# Reading the Nanobody Interface of 7,8-Dihydroneopterin Aldolase, One Mutation at a Time

The target is 7,8-dihydroneopterin aldolase from a Flavobacteriales bacterium.

Target sequence: MTIVVTSSGAERKFYVMSTICLNNMEVYAYHGVFEVEQKVGQWYTVNLEIDVDFSEAAINDDLKGTIDYSKLNEIIRKEMTVKSRLIEHVAHRIANCVLETFPNIEGGTLSIAKKNPPVQGEMESVEVVIEL

Starting nanobody, numbered sequentially from its first residue: QVQLVESGGGSVQAGGSLRLSCAASGSISDYNYMAWFRQAPGKGREGVAVIDSSGNSYDAVKGRFTISQDNAKNTLYLQMNSLKPEDTAMYYCAALKSTRDSYGYSDLDDWDYWGQGTQVTVSS

The two are predicted to dock like this:
Amino acid sequence: MTIVVTSSGAERKFYVMSTICLNNMEVYAYHGVFEVEQKVGQWYTVNLEIDVDFSEAAINDDLKGTIDYSKLNEIIRKEMTVKSRLIEHVAHRIANCVLETFPNIEGGTLSIAKKNPPVQGEMESVEVVIEL
Amino acid sequence: QVQLVESGGGSVQAGGSLRLSCAASGSISDYNYMAWFRQAPGKGREGVAVIDSSGNSYDAVKGRFTISQDNAKNTLYLQMNSLKPEDTAMYYCAALKSTRDSYGYSDLDDWDYWGQGTQVTVSS
């Protein structure tokens, strides 16, 4: 095992894992258990963080060593068009598709927030979170 | 062929109220769903409120907008209170006869009839 010494002289075994983030994607979609909810739709916010080692891409300025975030955007938007009763199910489909498309993902987080949940009382949103 | 004609749009200051009307050329009791949609400049069309033939309703603007209908007048209403500049949009009435769910897909093509719209402008 090789110990890496930084320019400050301190011993460090690890660097912070590199991450690609798609932040605050706003998507209009028609999910819901309530039938009238499915007829008019509403806004959702999607956040995706993926942990991936893109050191080679960063060093060489080469697309081969990273993940194409435009493809991640396409996956999310396509799966959000498939009407579902539960946003948990939508999150499951997105997570599966992302991991199957990019098997080099080492971890991450996916969240989907329903901004106008049909519940009594005030709240900003109902959000489901999946750890990849 | 059914015609839907919206009215009641206009300009109002923030915090104000407007009531939109949608007159139908046929009996509105024949439709399983009636709804209001809106479209701001440069944005996609989005749902605002919907009411079914049993009187169940949903509004996407959380307590500020109320959808209702008057079967005797063949008219759908949208009461809009506490208006904000972000409510500025063209507002459309829509009607849907079918009870069938478009399993797996939902979009604006599901709706059978659309009005031409009425403009609502909310100044700050």

Everything here is computed, not measured: the structures are models, and each change in binding reflects how a structure prediction model scores that variant's interface.

## Step 1: Tyr58→Pro and Leu108→Ile

The nanobody's Tyr58, in CDR2, packs against the target's Val36, Glu37, Val40 and Pro118. Its side chain also hydrogen-bonds to Gln42 and to the backbone of Asn116. Leu108, in CDR3, makes only light contact with the target's Tyr30.

Predicted affinity is lower, so the starting design remains the baseline. The model no longer places either new residue reliably against the target. Proline has neither an aromatic ring nor a hydroxyl, which probably costs much of what Tyr58 offered, though the Leu108 mutation may contribute.

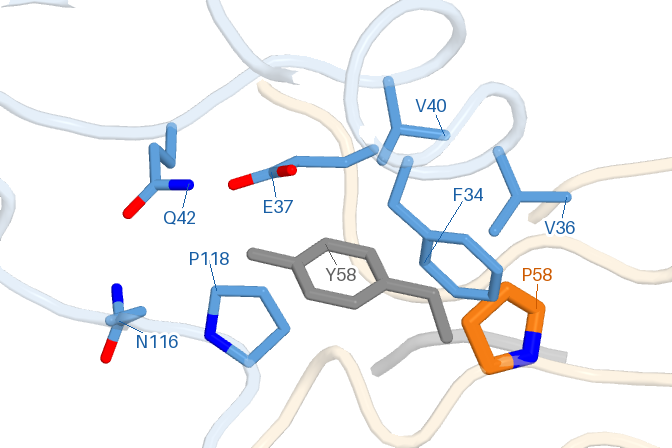
Tyr58→Pro, with the variant laid onto the earlier design's pose: old side chain gray, new one orange, and target residues Phe34, Val36, Glu37, Val40, Gln42, Asn116 and Pro118 blue. In every panel, a dashed line is a polar contact in that particular model; some don't hold up in repeat predictions, and the text doesn't count them.

## Step 2: Tyr105→Thr and Ser106→Thr

Both residues sit in CDR3. Tyr105 lightly touches the target's Thr81 and Lys83, while Ser106 packs against Tyr30.

Predicted affinity is essentially unchanged, and the baseline stays. Thr105 now forms a backbone-to-backbone hydrogen bond with Lys83, and Thr106 packs on Val82 instead of Tyr30. Elsewhere, the binder's Lys62 loses its hydrogen bond to the backbone of Pro117. These gains and losses may roughly cancel.

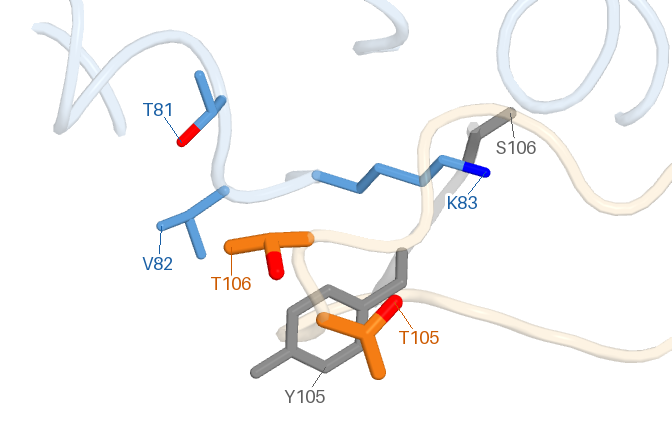
Ser106→Thr and Tyr105→Thr, with the old binder laid onto the new pose, near target residues Thr81, Val82 and Lys83.

## Step 3: Ser106→Pro

This mutation returns to Ser106 in CDR3, which in the baseline packs on the target's Tyr30.

With proline there, predicted affinity is lower, and the baseline is kept. The model finds no dependable placement for Pro106. Proline restricts the backbone, so the loop may be unable to keep the shape it had with serine.

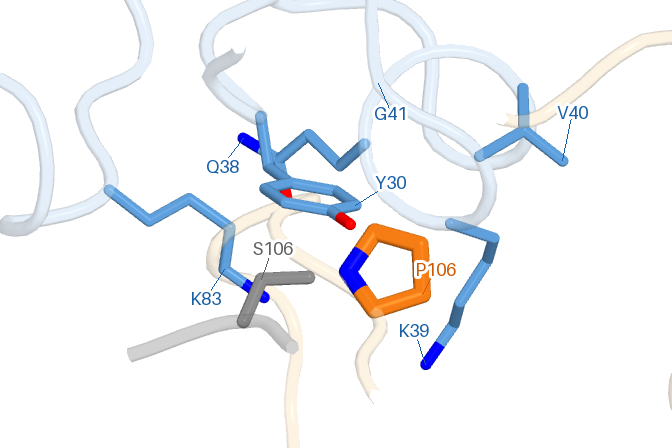
Ser106→Pro, with the variant laid onto the earlier design's pose, near target residues Tyr30, Gln38, Lys39, Val40, Gly41 and Lys83.

## Step 4: Asp107→Pro

One position along CDR3, Asp107 grazes the target's Tyr30.

Predicted affinity is higher, and Pro107 joins the baseline. The new side chain packs on Tyr30, while Ser106 gives up its own packing there and Gly104 loses a backbone-to-backbone hydrogen bond with Lys83. Proline's nonpolar ring probably suits an aromatic neighbor better than a charged aspartate does.

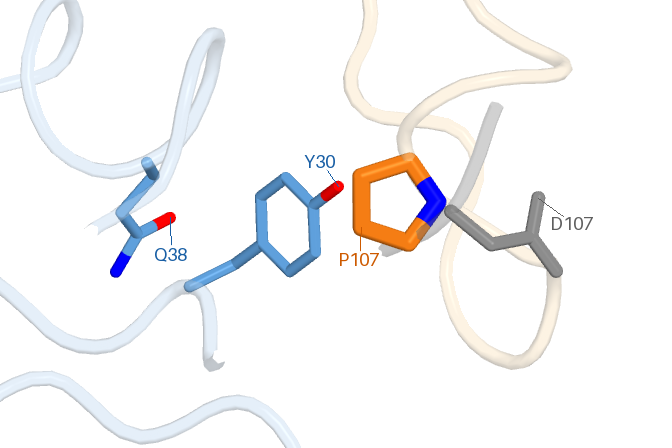
Asp107→Pro, near target residues Tyr30 and Gln38.

## Step 5: Tyr58→Trp and Gly104→Ser

Tyr58 in CDR2 packs on the target's Val36, Val40 and Pro118, and hydrogen-bonds to Gln42 and the backbone of Asn116. Gly104 in CDR3 has no lasting contact with the target.

The pair brings higher predicted affinity, and both mutations are carried forward. Trp58 packs on Val40, Gln42, Asn116 and Pro118 and keeps the bond to the Asn116 backbone. Ser104 still makes no lasting contact. Elsewhere, the binder's Asp110 gains a salt bridge with Lys39, while Tyr33 stops packing on that lysine and Ala60 loses a backbone hydrogen bond to Asn116. Tryptophan's larger aromatic surface may help, but the two mutations were not separated.

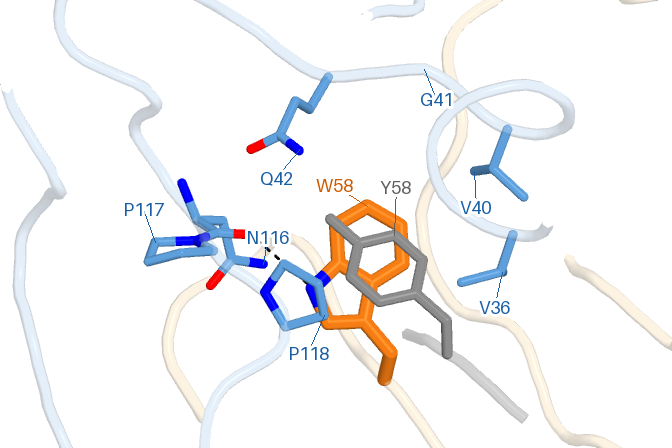
Tyr58→Trp, near target residues Val36, Val40, Gly41, Gln42, Asn116, Pro117 and Pro118.

## Step 6: Val50→Ala and Tyr103→Ser

Val50, in CDR2, packs on the target's Val36 and Val40. Tyr103, in CDR3, has no lasting target contact.

Predicted affinity is higher again, and the baseline takes on both mutations. The contacts do not explain it: Ala50 only skims the two valines, Ser103 touches nothing consistently, and Trp58 loses its packing on Gln42 and Pro118. A smaller residue at 50 may ease crowding, but that is a guess, and Tyr103→Ser could matter as much.

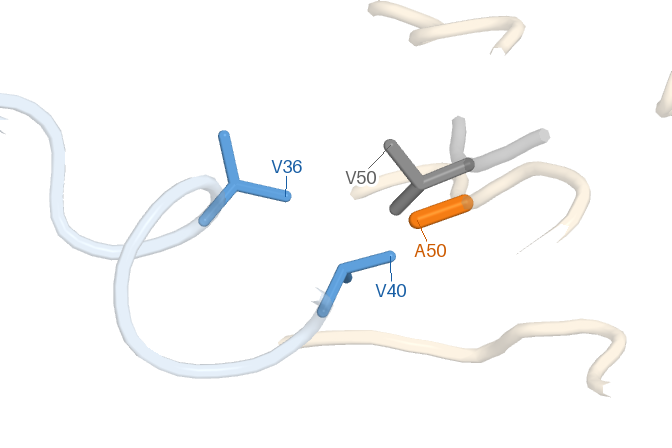
Val50→Ala, near target residues Val36 and Val40.

## Step 7: Ser104→Asn

Ser104, in CDR3, makes slight contact with the target's Thr81.

Predicted affinity holds level, so the baseline keeps serine. Asn104 does pack on Lys83, but it brings no charge to pair with that lysine, which may be why the extra contact adds so little.

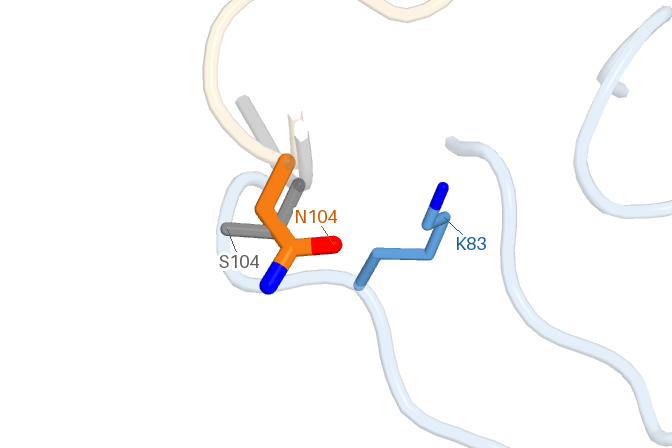
Ser104→Asn, near target residue Lys83.

## Step 8: Asn56→Phe and Ser106→Pro

Neither Asn56, in CDR2, nor Ser106, in CDR3, has a lasting contact with the target in the current baseline.

Predicted affinity is much lower, and the baseline is unchanged. The model cannot settle either new residue at the interface. Proline's stiff backbone may again disturb CDR3, although the bulky, greasy Phe56 could share the blame.

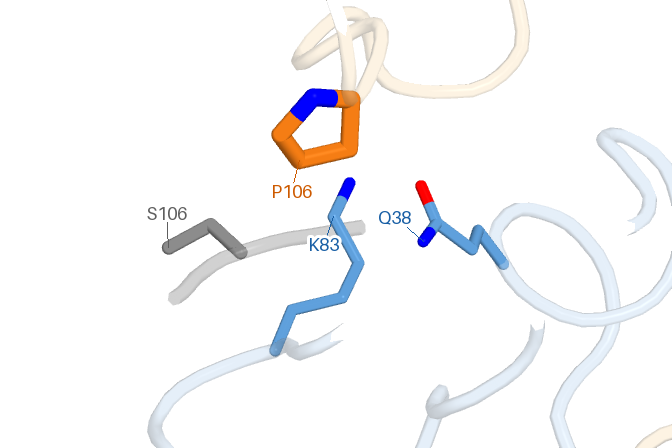
Ser106→Pro, with the variant laid onto the earlier design's pose, near target residues Gln38 and Lys83.

## Step 9: Thr99→Gly and Leu108→Tyr

Both mutations fall in CDR3. Thr99 packs on the target's Glu35, and Leu108 lightly meets Tyr30.

The result is lower predicted affinity, and neither mutation is kept. Gly99, without a side chain, only grazes Glu35, and Tyr108 has no lasting contact. The binder's Asp101 also loses its salt bridge with Lys83. Losing that charge pair probably hurts, but either mutation could have caused it.

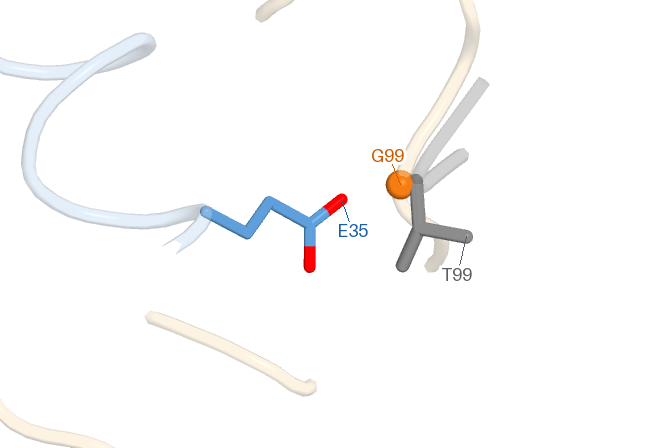
Thr99→Gly, near target residue Glu35.

## Step 10: Arg100→Ser and Pro107→Leu

In CDR3, the backbone of Arg100 hydrogen-bonds to the target's Lys39, and Pro107 packs on Tyr30.

Predicted affinity is lower, and the baseline stands. Ser100 keeps the backbone bond, but Leu107 finds no lasting contact and Thr99 stops packing on Glu35. Ser104 gains a backbone-to-backbone hydrogen bond with Lys83 and Ser106 packs on Tyr30, without rescuing the result. Leucine is nonpolar like proline but more flexible, which may be the difference.

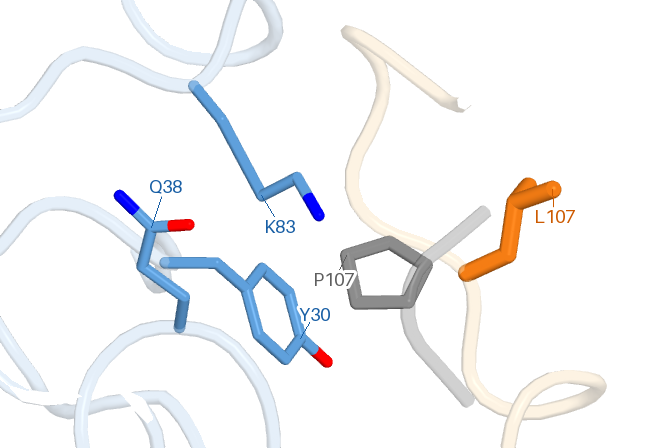
Pro107→Leu, near target residues Tyr30, Gln38 and Lys83.

## Step 11: Thr99→Ile and Pro107→Ala

The same two CDR3 contacts are in play: Thr99 on the target's Glu35, and Pro107 on Tyr30.

Predicted affinity is lower here too, leaving the baseline as it was. Yet Ile99 still packs on Glu35, Ala107 packs on both Tyr30 and Lys39, and Ser104 gains the backbone bond with Lys83. The one loss is Trp111's packing on Val40. Contacts alone explain little; alanine's freer backbone may matter.

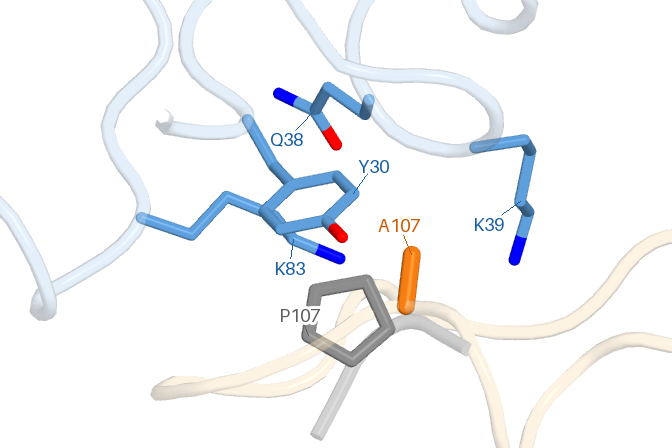
Pro107→Ala, near target residues Tyr30, Gln38, Lys39 and Lys83.

## Step 12: Tyr33→Val and Asp110→Ala

Tyr33, in CDR1, hydrogen-bonds to the target's Glu35 and packs on Glu35 and Val36. Asp110, in CDR3, packs on Lys39 and forms a salt bridge with it.

Predicted affinity drops sharply, and the baseline is retained. Neither new residue has a reliable placement. Alanine cannot replace aspartate's negative charge opposite Lys39, a likely part of the loss, though the pair leaves the shares unknown.

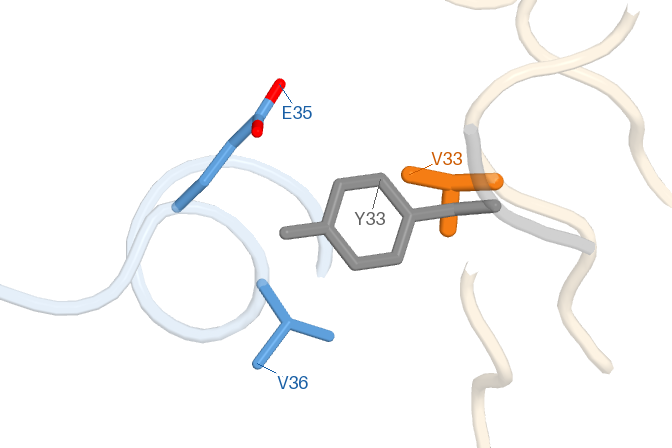
Tyr33→Val, near target residues Glu35 and Val36.

## Step 13: Asp59→Asn and Pro107→Trp

The backbone of Asp59, in CDR2, hydrogen-bonds to the target's Asn116. Pro107, in CDR3, packs on Tyr30.

Predicted affinity is far lower, so both mutations are dropped. Asn59 merely brushes Asn116, Trp107 has no lasting contact, and Asp101 loses its salt bridge with Lys83. Tryptophan may simply be too large for position 107.

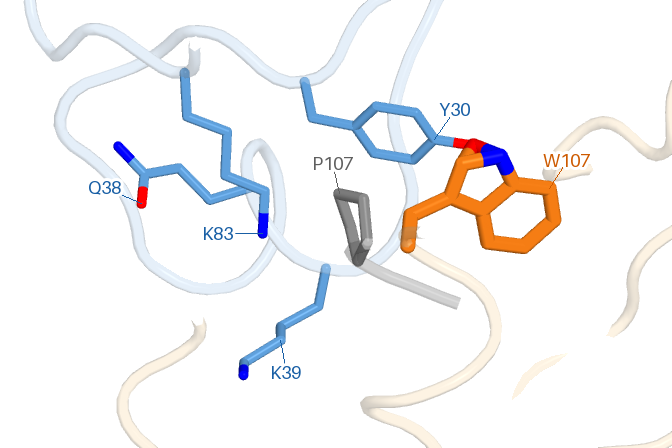
Pro107→Trp, near target residues Tyr30, Gln38, Lys39 and Lys83.

## Step 14: Ala50→Leu and Arg100→Tyr

Ala50, in CDR2, skims the target's Val36 and Val40. Arg100, in CDR3, offers Lys39 a backbone hydrogen bond.

This pair gives much lower predicted affinity, and the baseline does not move. Leu50 packs on both valines, but Tyr100 only brushes Lys39. Meanwhile Tyr33 loses its hydrogen bond to Glu35 and its packing on Val36, and Thr99 leaves Glu35. The added bulk may push neighboring residues off the target.

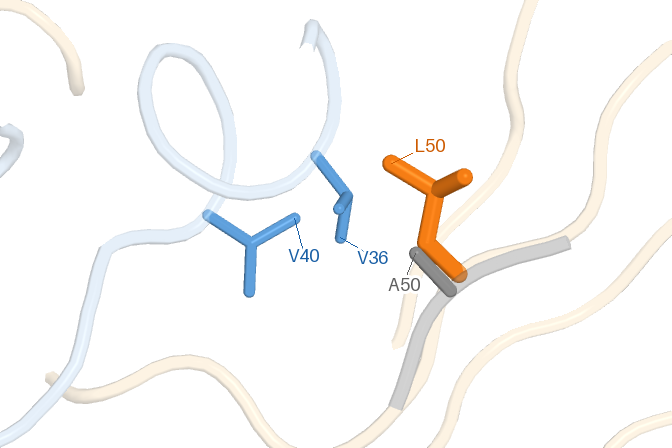
Ala50→Leu, near target residues Val36 and Val40.

## Step 15: Leu96→Met and Asp110→His

Both CDR3 residues meet the target's Lys39: Leu96 by packing, Asp110 by packing and a salt bridge.

Predicted affinity is again far lower, and the baseline remains. Met96 still packs on Lys39, and His110 packs there and hydrogen-bonds to it. Lys62 even gains a hydrogen bond to the backbone of Pro117. What is missing is aspartate's full negative charge, a plausible reason for the drop.

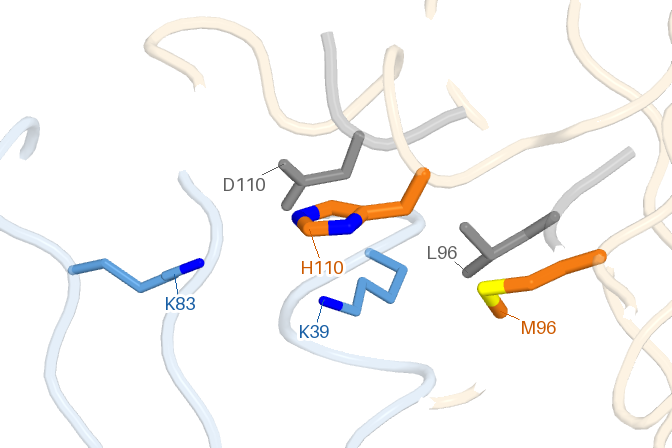
Asp110→His and Leu96→Met, near target residues Lys39 and Lys83.

## Step 16: Tyr33→Leu and Arg100→Leu

Tyr33, in CDR1, hydrogen-bonds to the target's Glu35 and packs on Glu35 and Val36. Arg100, in CDR3, has its backbone hydrogen bond to Lys39.

Predicted affinity is higher, and both leucines enter the baseline. Leu33 lightly touches Glu35, Val36, Lys39 and Val40, and Leu100 only grazes Lys39. Trp58 regains its packing on Pro118 and its bond to the Asn116 backbone, Lys62 gains a bond to the backbone of Lys115, and Asp59 loses its backbone bond to Asn116. Removing arginine's positive charge near Lys39 may help, but the mutations were made together.

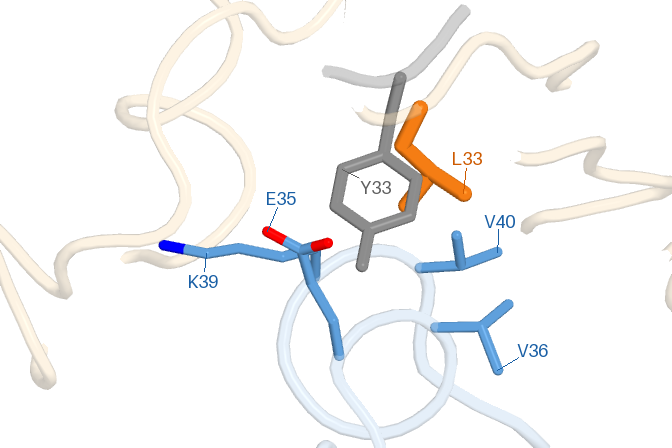
Tyr33→Leu, near target residues Glu35, Val36, Lys39 and Val40.

## Step 17: Ser106→Pro

Ser106, in CDR3, has no lasting contact with the target in this baseline.

Predicted affinity is far lower, and serine stays. Pro106 makes no lasting contact either, so the visible changes lie elsewhere. Trp58 stops packing on Asn116, and Lys62 loses its bonds to the backbones of Lys115 and Met123. Glu46 gains packing on Trp43, and Ala60 a backbone bond to Asn116. A stiffened loop may shift how the whole binder sits.

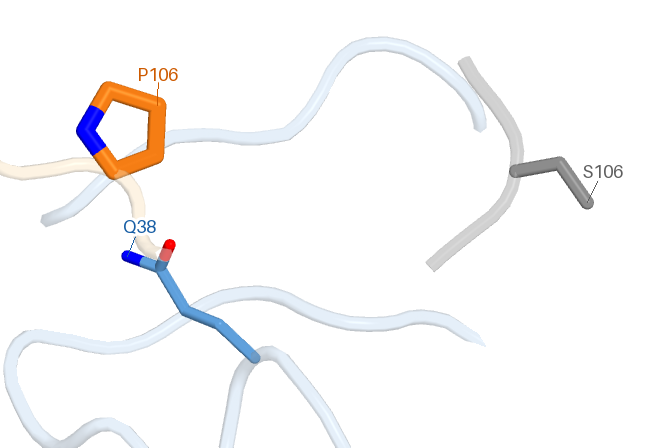
Ser106→Pro, with the old binder laid onto the new pose, near target residue Gln38.

## Step 18: Thr99→Ile and Asp101→Gly

In CDR3, Thr99 lightly touches the target's Glu35, while Asp101 forms salt bridges with Lys39 and Lys83.

Predicted affinity is lower, and the baseline holds. Ile99 packs on Glu35, Ser102 gains a hydrogen bond to Lys83, and Asp59 regains its backbone bond to Asn116. Gly101, however, touches nothing consistently. Losing a negative charge between two lysines is the likeliest cost.

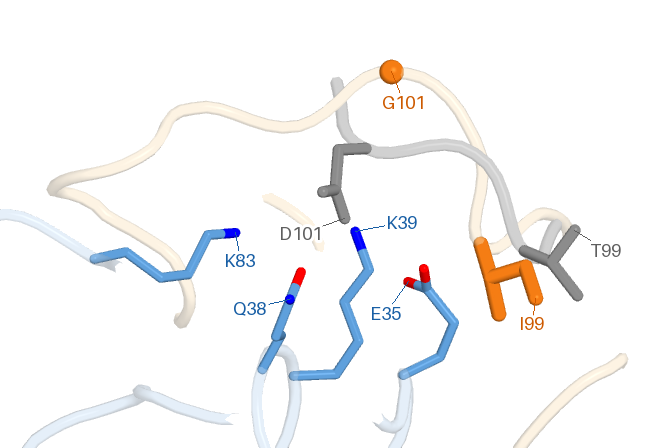
Asp101→Gly and Thr99→Ile, near target residues Glu35, Gln38, Lys39 and Lys83.

## The final design

The best design carries Tyr33→Leu, Val50→Ala, Tyr58→Trp, Arg100→Leu, Tyr103→Ser, Gly104→Ser and Asp107→Pro. Its predicted affinity is much higher than that of the starting nanobody; whether it binds in reality is unknown.

Final sequence: QVQLVESGGGSVQAGGSLRLSCAASGSISDYNLMAWFRQAPGKGREGVAAIDSSGNSWDAVKGRFTISQDNAKNTLYLQMNSLKPEDTAMYYCAALKSTLDSSSYSPLDDWDYWGQGTQVTVSS

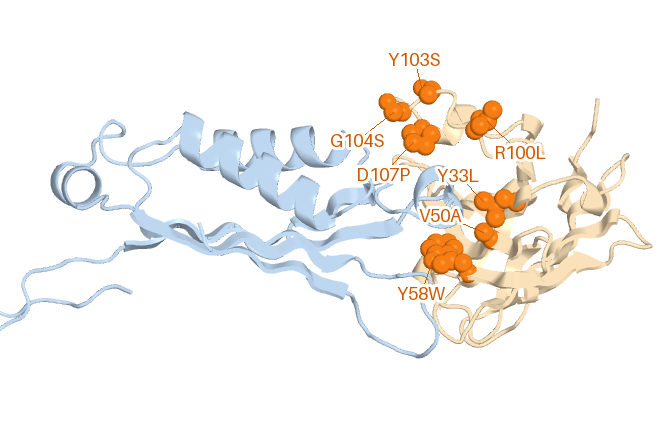
The whole final complex, with the target pale blue, the binder pale orange, and the side chains that differ from the start shown as orange spheres.

## What this target wants from a binder

The predictions favor negative charge opposite the target's Lys39 and Lys83. Asp110 and Asp101 supply it, and every variant that removed either one scored lower, though always alongside a second mutation.

At position 58, they favor a large aromatic that can cover Val36, Val40 and Pro118 and also bond to the Asn116 backbone. Tryptophan fits, tyrosine serves, and proline does not appear to. Beside it, position 50 seems to want a small residue: alanine arrived with a gain, leucine with a large loss, each in a pair.

Position 107 favors proline against Tyr30. Aspartate scored lower in a direct comparison, as did leucine, alanine and tryptophan in pairs. Position 106 is the opposite: proline lowered predicted affinity every time, twice as the only change.

Leucine at 33 and 100 is favored only as a pair. Lys62, Leu96 and Trp111 also carry contacts in the final model; Lys62 and Trp111 were never varied, and Leu96 only once, in a pair.

Finally, avoid judging a mutation by contacts alone. Several variants gained packing or hydrogen bonds and still scored lower, so keeping the charges paired and the CDR3 loop in shape looks like the safer guide.